# Editing a minibinder against a bacterial dUTPase

The target is deoxyuridine 5'-triphosphate nucleotidohydrolase (dUTPase) from Pseudomonadota: MKMKVMRLPHAEGLPLPAYQTDAAAGFDLVAAIAAETSVTILPGARALIPTGYIFEIPKKMEAQVRPRSGLAIKHGVTVLNSPGTIDADYRGEVSVILINHGNEPFVIARGERIAQMIVAPVTRVKLRETKKIAPTKRGKGGFGSTGIGETPSQASTEAGKSVASVSRKTKTKSPAKKR

The starting design is a 70-residue minibinder: GFEEEIDKVMASPAFKEFYRSNRGASAAALFMKFFEALEKRVRRKDGKLSDDQLRELGREFWKRLKELVQ

In silico complex, binder last:
Amino acid sequence: MKMKVMRLPHAEGLPLPAYQTDAAAGFDLVAAIAAETSVTILPGARALIPTGYIFEIPKKMEAQVRPRSGLAIKHGVTVLNSPGTIDADYRGEVSVILINHGNEPFVIARGERIAQMIVAPVTRVKLRETKKIAPTKRGKGGFGSTGIGETPSQASTEAGKSVASVSRKTKTKSPAKKR
Amino acid sequence: GFEEEIDKVMASPAFKEFYRSNRGASAAALFMKFFEALEKRVRRKDGKLSDDQLRELGREFWKRLKELVQ
């Protein structure tokens, strides 16, 4: 499948995005900031970094801007709104919202690989309002639910892990056991 | 490393004047004000910086500024 890409003037001289391998899920996006300059993201701050490209995303597809794992583990830098959804009818420049969760300034130069883009199919639905939802065994039990009859202010529910242990469900060690 | 070029920026009249005029300046304010000048000095001396070298320069400068403002 083909996707048209338009280079903006401030991306002159930067490489076109490309998949690094035949199995790569996404292609890298680079920083299209001015030559001989840098952008600094201080600890806890965020910045909008231009990529210098407009993408004509095919109908029934979306693009997602996702973090690079190397920046995340080495520097605590990620894409704030990941996955940054880009609708198929968007015709503006793709930009990356980076946030620095690290403890040091993060300095970005022109041409640095700051994110990746993944193009994927999108399923659209028609919502139909109803007064009844079909039940399931999970029911309303999201967020690692402690089950029905949740006990307020119970400090007994710390979960263990990483142990090749037998009783994974001991976190509720029944502190209600008095005595 | 980059110690010599960092020393030169921090000893410069511009740095000293800014620091004096902005009593209590944060490490962040100093970094934002002077990192571009520092980067330019290193590029003139050593040429093109890799991404890793640029980050190391930033890390070393930040450490020095944090020590200064403590």
């Amino acid at each position: 499948m083909k996707m048209k890409v338009m280079r903006l003037p401030h991306a002159e001289g930067l490489p076109l995005p490309a998949y690094q391998t035949d199995a790569a899920a996404g292609f890298d996006l680079v920083a299209a900031i001015a030559a001989e300059t840098s952008v600094t993201i201080l600890p806890g701050a965020r910045a909008l970094i231009p990529t210098g490209y407009i993408f004509e995303i095919p109908k029934k597809m979306e693009a997602q801007v996702r973090p690079r794992s190397g920046l995340a583990i080495k520097h605590g830098v990620t894409v704030l709104n990941s996955p940054g959804t880009i609708d198929a009818d968007y015709r503006g420049e793709v930009s990356v919202i980076l946030i620095n969760h690290g403890n040091e300034p993060f300095v970005i130069a022109r041409g640095e690989r700051i994110a990746q883009m993944i193009v994927a199919p999108v399923t659209r639905v028609k919502l139909r309002e109803t007064k009844k939802i079909a039940p399931t065994k999970r029911g309303k039990g999201g967020f690692g639910s402690t089950g029905i009859g949740e006990t307020p202010s119970q400090a007994s529910t710390e979960a263990g892990k990483s142990v090749a242990s037998v009783s994974r469900k001991t976190k509720t060690k029944s502190p209600a056991k008095k005595r | 490393g980059f110690e010599e070029e960092i020393d030169k920026v921090m000893a410069s009249p511009a740095f000293k004047e800014f620091y004096r005029s902005n009593r209590g300046a944060s490490a962040a304010a100093l970094f934002m004000k002077f990192f571009e000048a520092l980067e330019k000095r290193v590029r003139r001396k050593d040429g093109k910086l890799s991404d890793d070298q640029l980050r190391e320069l930033g890390r070393e400068f930040w450490k020095r500024l944090k020590e200064l403002v403590q």

The target site consists mostly of strands and loops. Target residues T40, L42, P105, F106, V107 and A109 offer nonpolar surface, while E104 and E112 add negative charge. The binder meets them with helices 3 and 4.

The structures and outcomes described here are predictions from a structural model, unverified by experiment. Each design is built from and compared with the template, meaning the best design so far.

## Design 1

Binder W62, on helix 4, rests against target E104 and P105. What impact does W to Y at position 62 have on binding strength?

Predicted binding strength decreases, so the edit is dropped. The model cannot place this binder reliably, leaving no contacts to explain the loss. The starting interface may depend on tryptophan's broader ring.

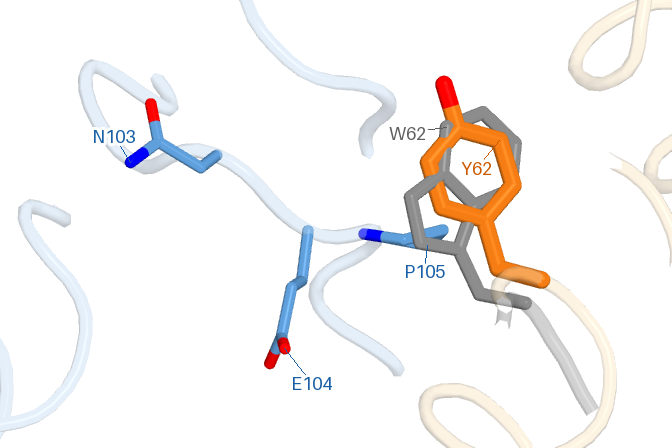
W to Y at position 62 beside target N103, E104 and P105, with the old side chain gray, the new one orange and target residues blue. Each close-up shows one of several predicted models, with close polar atoms joined by dashes; some don't hold up in repeat predictions, and the text doesn't count them.

## Design 2

Binder R44, on helix 3, has no lasting contact with the target. If it is edited from R to K, would binding suffer?

No, predicted binding holds about steady, and the template keeps R44. Lysine also stays clear of the target and preserves the charge, which probably explains the tolerance.

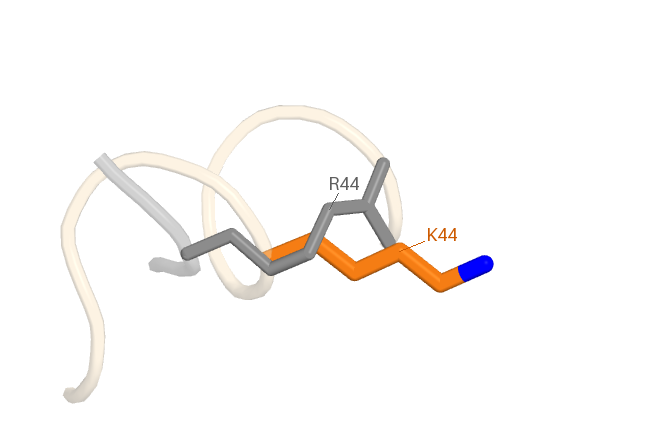
R to K at position 44, with no target residue near enough to draw.

## Design 3

Binder F35, on helix 3, touches target V107, while binder W62 meets target E104 and P105. Are F to I at position 35 and W to F at position 62 bad news for binding?

Yes, predicted binding suffers badly, and neither edit is kept. No dependable bound arrangement emerges. Shrinking both side chains may remove too much packing surface, though their separate effects are unknown.

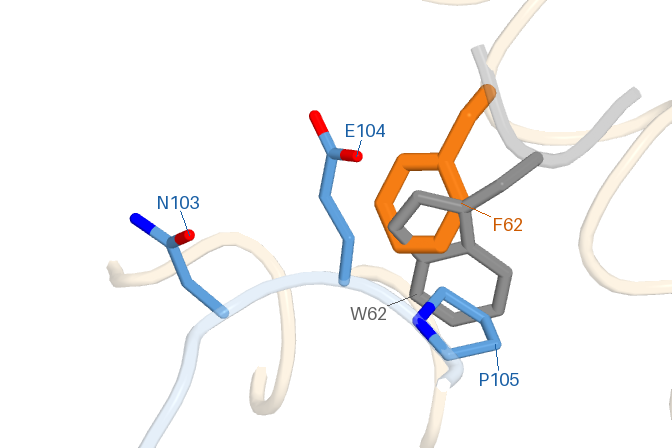
W to F at position 62 beside target N103, E104 and P105.

## Design 4

Binder F31, on helix 3, lies against target T40, P105 and V107. Binder L54, on helix 4, touches target V107 and A109. With F to Q at position 31 and L to M at position 54, would binding remain the same?

No, it is predicted to decrease, and the template stands. The binder's placement becomes uncertain. Polar glutamine may suit this patch poorly, but the more flexible methionine could also contribute.

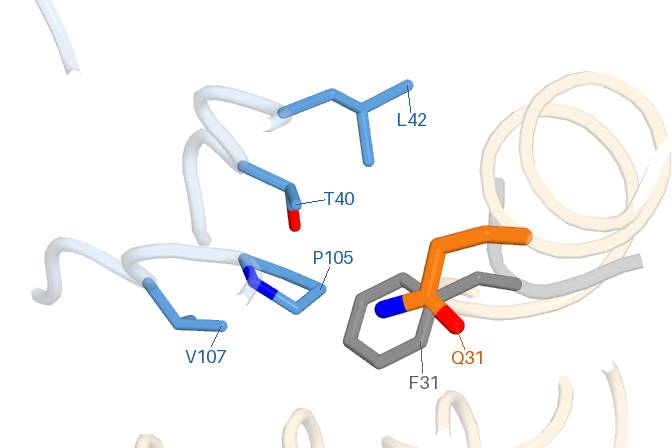
F to Q at position 31 beside target T40, L42, P105 and V107.

## Design 5

The template's F31 still covers target T40, P105 and V107. How does F to I at position 31 alone affect binding strength?

Computed binding strength falls sharply, so F31 stays. The model finds no convincing fit. Isoleucine is also hydrophobic, which suggests that the ring's reach and flat shape matter here.

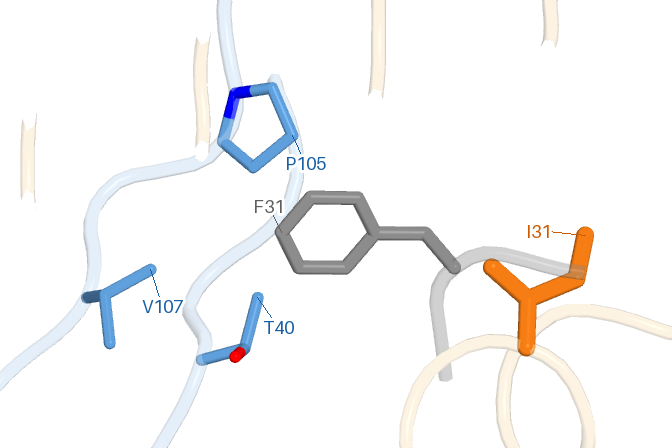
F to I at position 31, overlaid on the template's pose, beside target T40, P105 and V107.

## Design 6

Binder F31 touches target T40, P105 and V107, and binder R59, on helix 4, forms a salt bridge with target E104. Would binding suffer from F to Y at position 31 together with R to V at position 59?

No, predicted binding improves greatly, and this design becomes the template. Y31 hydrogen-bonds to target T40 and lies against T40, L42 and P105, while V59 touches E104 without a salt bridge. Tyrosine plausibly helps by anchoring its ring to a polar partner, but this design cannot divide the credit.

Elsewhere, binder R43 gains a salt bridge to target E36, and binder R55 and W62 reach target V107 and L42, respectively. Binder A28 leaves target L42, and binder M32 leaves target T40.

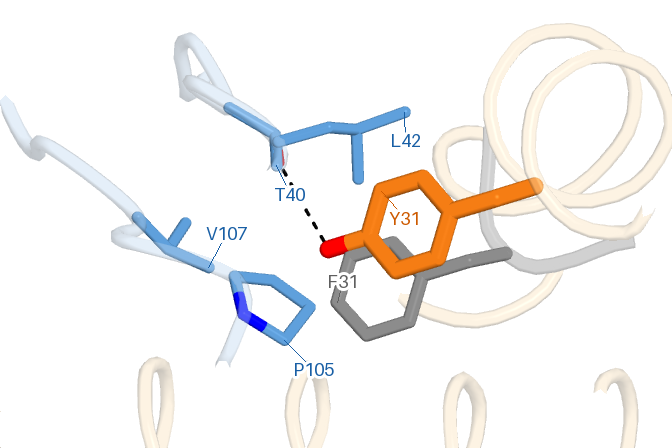
F to Y at position 31 beside target T40, L42, P105 and V107.

## Design 7

Binder D51, on helix 4, sits near target E112, which is also negatively charged. Is D to F at position 51 bad news for binding?

No, predicted binding rises, and F51 joins the template. Its ring settles against target A109, G111 and E112. Relieving charge repulsion and adding packing probably outweigh two losses: binder R43's salt bridge to target E36 and binder R55's packing against target V107.

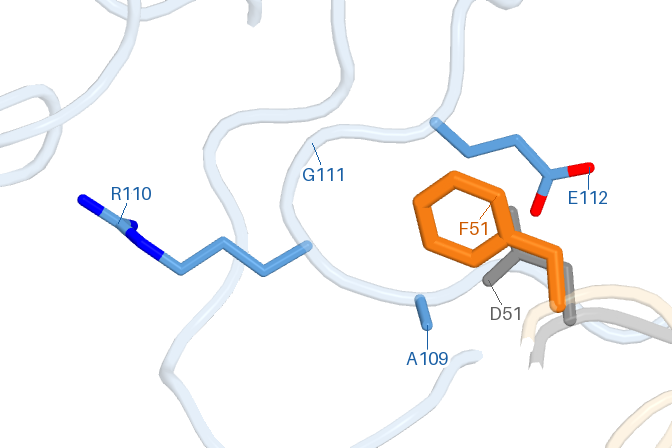
D to F at position 51 beside target A109, R110, G111 and E112.

## Design 8

Binder Y31 hydrogen-bonds to target T40, and binder F51 covers target A109, G111 and E112. If Y to F at position 31 and F to N at position 51 were the only differences from the template, would binding remain the same?

No, it is predicted to drop steeply, and both edits are discarded. F31 lacks the hydrogen bond and the contact with target L42, while N51 trades the ring's packing for a hydrogen bond to E112. Binder W62 also shifts from target L42 toward N103 and E104. Both edits may contribute to the loss.

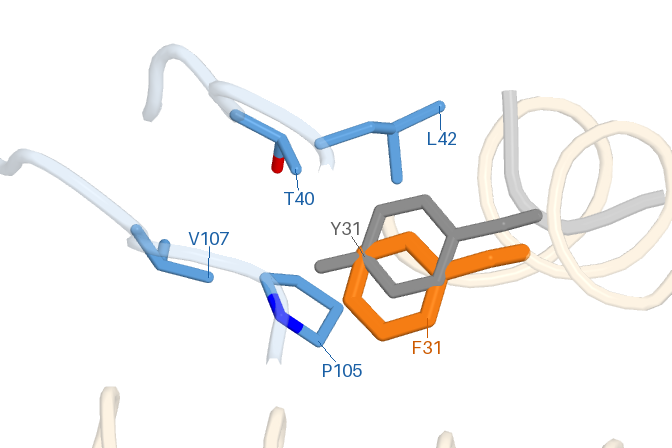
Y to F at position 31 beside target T40, L42, P105 and V107.

## Design 9

Binder V59 touches target E104. What does V to R at position 59, restoring the starting residue, do to binding strength?

Modelled binding strength decreases, so V59 stays. Arginine touches E104 but does not recover its salt bridge, and a long, flexible side chain may be costly to hold without one. This suggests that valine supplies part of the gain in design 6.

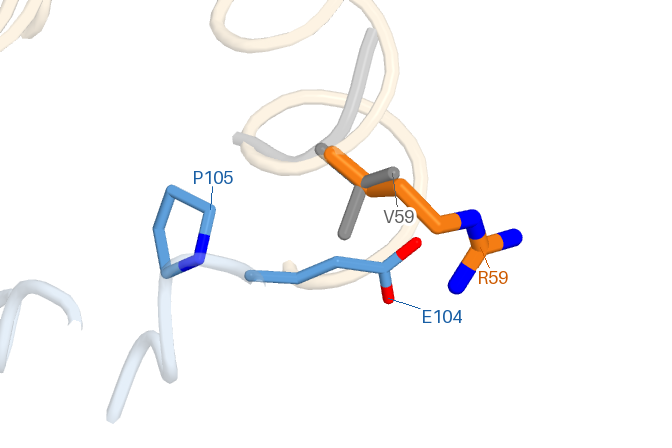
V to R at position 59 beside target E104 and P105.

## Design 10

Binder L54 leans on target V107. Would binding suffer with L to A at position 54?

Yes, binding is expected to suffer, and L54 is retained. Alanine only grazes V107, and binder R43 loses touch with target E36. A methyl group is probably too short to fill leucine's space.

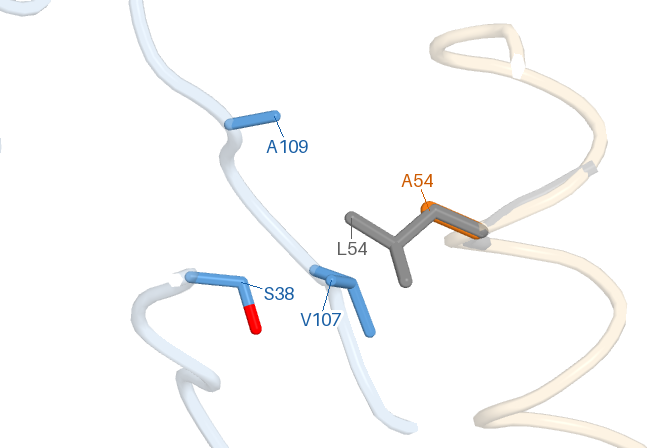
L to A at position 54 beside target S38, V107 and A109.

## Design 11

Binder E39, on helix 3, hydrogen-bonds to target S38, and binder F51 rests on target A109, G111 and E112. Do E to Q at position 39 and F to Y at position 51 spell trouble for binding?

Yes, predicted binding weakens, and neither edit is kept. Q39 preserves the bond to S38, and Y51 keeps the packing while adding hydrogen bonds to the target backbone at R110, G111 and E112. These contacts do not explain the loss, and neither edit can be singled out.

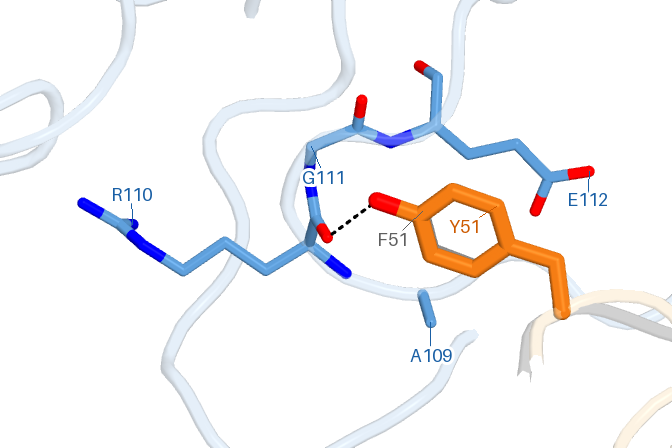
F to Y at position 51 beside target A109, R110, G111 and E112.

## Design 12

Binder Y31 hydrogen-bonds to target T40 and also touches L42 and P105. With only Y to W at position 31, would binding stay the same?

No, it is predicted to decrease, so Y31 remains. W31 keeps those contacts and adds target V107, but binder W62 moves off target L42 and P43 toward N103 and E104. The bulkier ring may disturb its neighbour's packing.

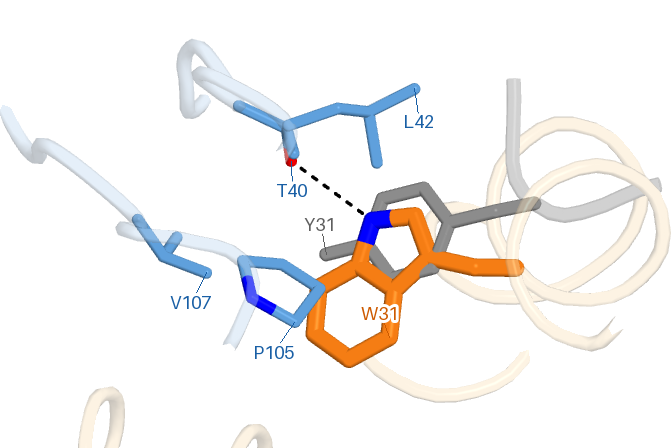
Y to W at position 31 beside target T40, L42, P105 and V107.

## Design 13

Binder R55, on helix 4, lies against target F106, hydrogen-bonds to the V107 backbone and forms a salt bridge with E112. What is the impact of R to F at position 55?

Predicted binding strength decreases, and R55 stays. Phenylalanine touches only target H75. It offers neither a positive charge nor a hydrogen-bond donor, which likely accounts for the loss.

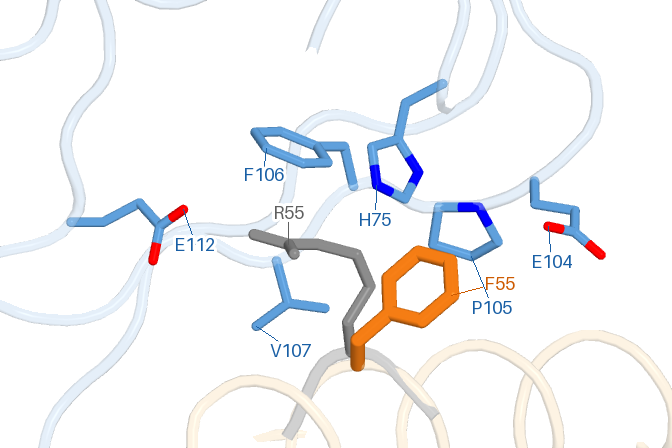
R to F at position 55 beside target residues including H75, F106, V107 and E112.

## Design 14

Binder W62 now rests on target L42, P43 and P105. Would binding suffer from W to Y at position 62 in this template?

No, computed binding holds roughly steady, and the template keeps W62. Tyrosine reaches the same residues. The same edit is unfavorable in design 1, so tolerance apparently depends on the surrounding interface.

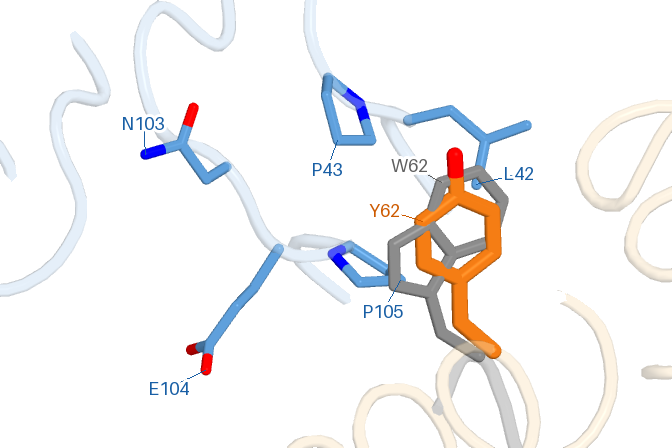
W to Y at position 62 beside target L42, P43, N103, E104 and P105.

## Design 15

Binder R44 has no stable target partner, while binder F51 covers target A109, G111 and E112. Are R to K at position 44 and F to H at position 51 bad news?

Yes, predicted binding suffers, and both edits are dropped. H51 hydrogen-bonds to the target R110 backbone and touches E112, but no longer covers A109 or G111. Since the lysine edit alone is neutral in design 2, the smaller, more polar histidine is the likelier cause.

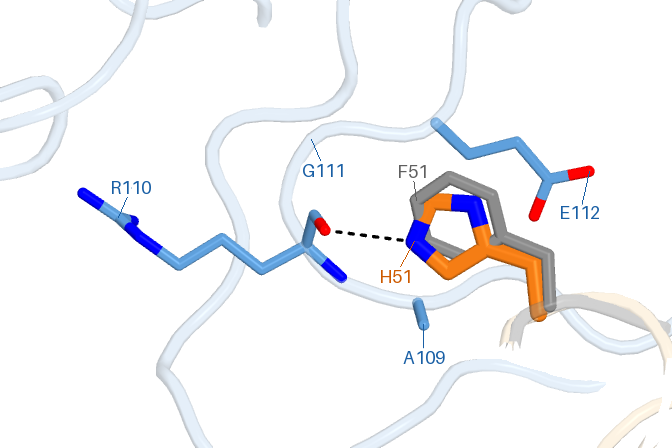
F to H at position 51 beside target A109, R110, G111 and E112.

## Design 16

Binder K63, on helix 4, makes no persistent target contact. If K to Q at position 63 were the only difference, would binding remain the same?

Yes, it is predicted to stay about the same, and the template is unchanged. Glutamine does not engage the target either, so this charge probably matters little.

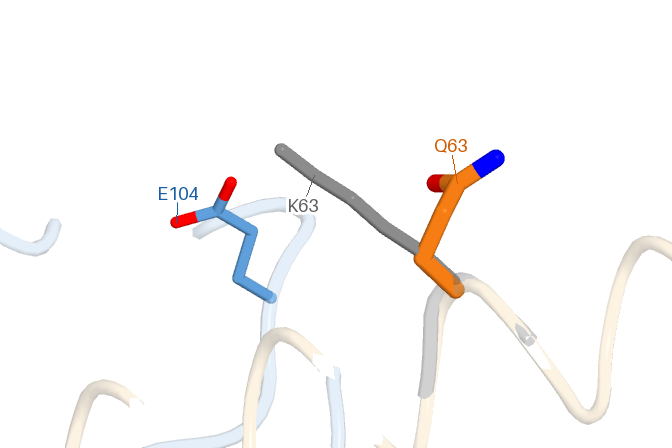
K to Q at position 63 near target E104.

## What this target wants from a binder

Design 7 is the best overall, with a confidently modelled interface and far stronger predicted binding than the start. It carries F to Y at position 31, D to F at position 51 and R to V at position 59.

Its sequence is: GFEEEIDKVMASPAFKEFYRSNRGASAAALYMKFFEALEKRVRRKDGKLSFDQLRELGVEFWKRLKELVQ

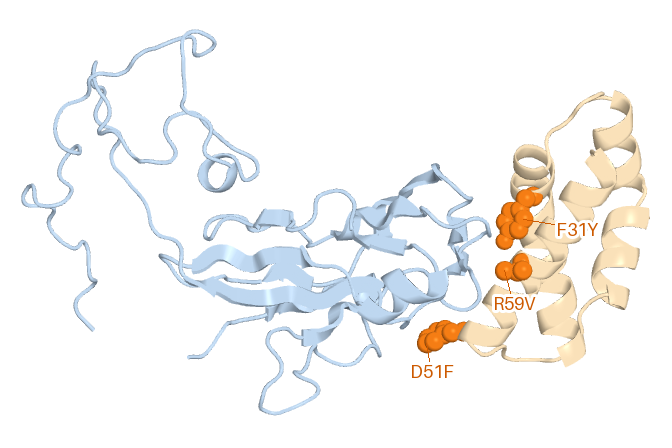
The whole final complex, with the target pale blue, the binder pale orange and side chains that differ from the start as orange spheres.

On binder helix 3, the predictions favor an aromatic ring at position 31, with tyrosine combining packing and a hydrogen bond to target T40. Isoleucine and tryptophan each fare worse than the residue they replace. Binder M32, F35, E39 and R43 meet target L42, V107, S38 and E36, respectively, though none is tested alone.

On helix 4, they favor phenylalanine at 51 against the target's A109 to E112 loop, leucine at 54 to reach target V107, arginine at 55 to pair with target E112, and valine over arginine at 59. Position 62 takes a broad ring against target L42, P43 and P105, with tyrosine matching tryptophan only in the improved interface. Positions 44 and 63 tolerate the edits tried.

The predictions discourage placing an acid beside target E112, shortening the side chain at 54, or trading nonpolar packing for polar contacts at 51. Extra hydrogen bonds alone do not ensure stronger predicted binding.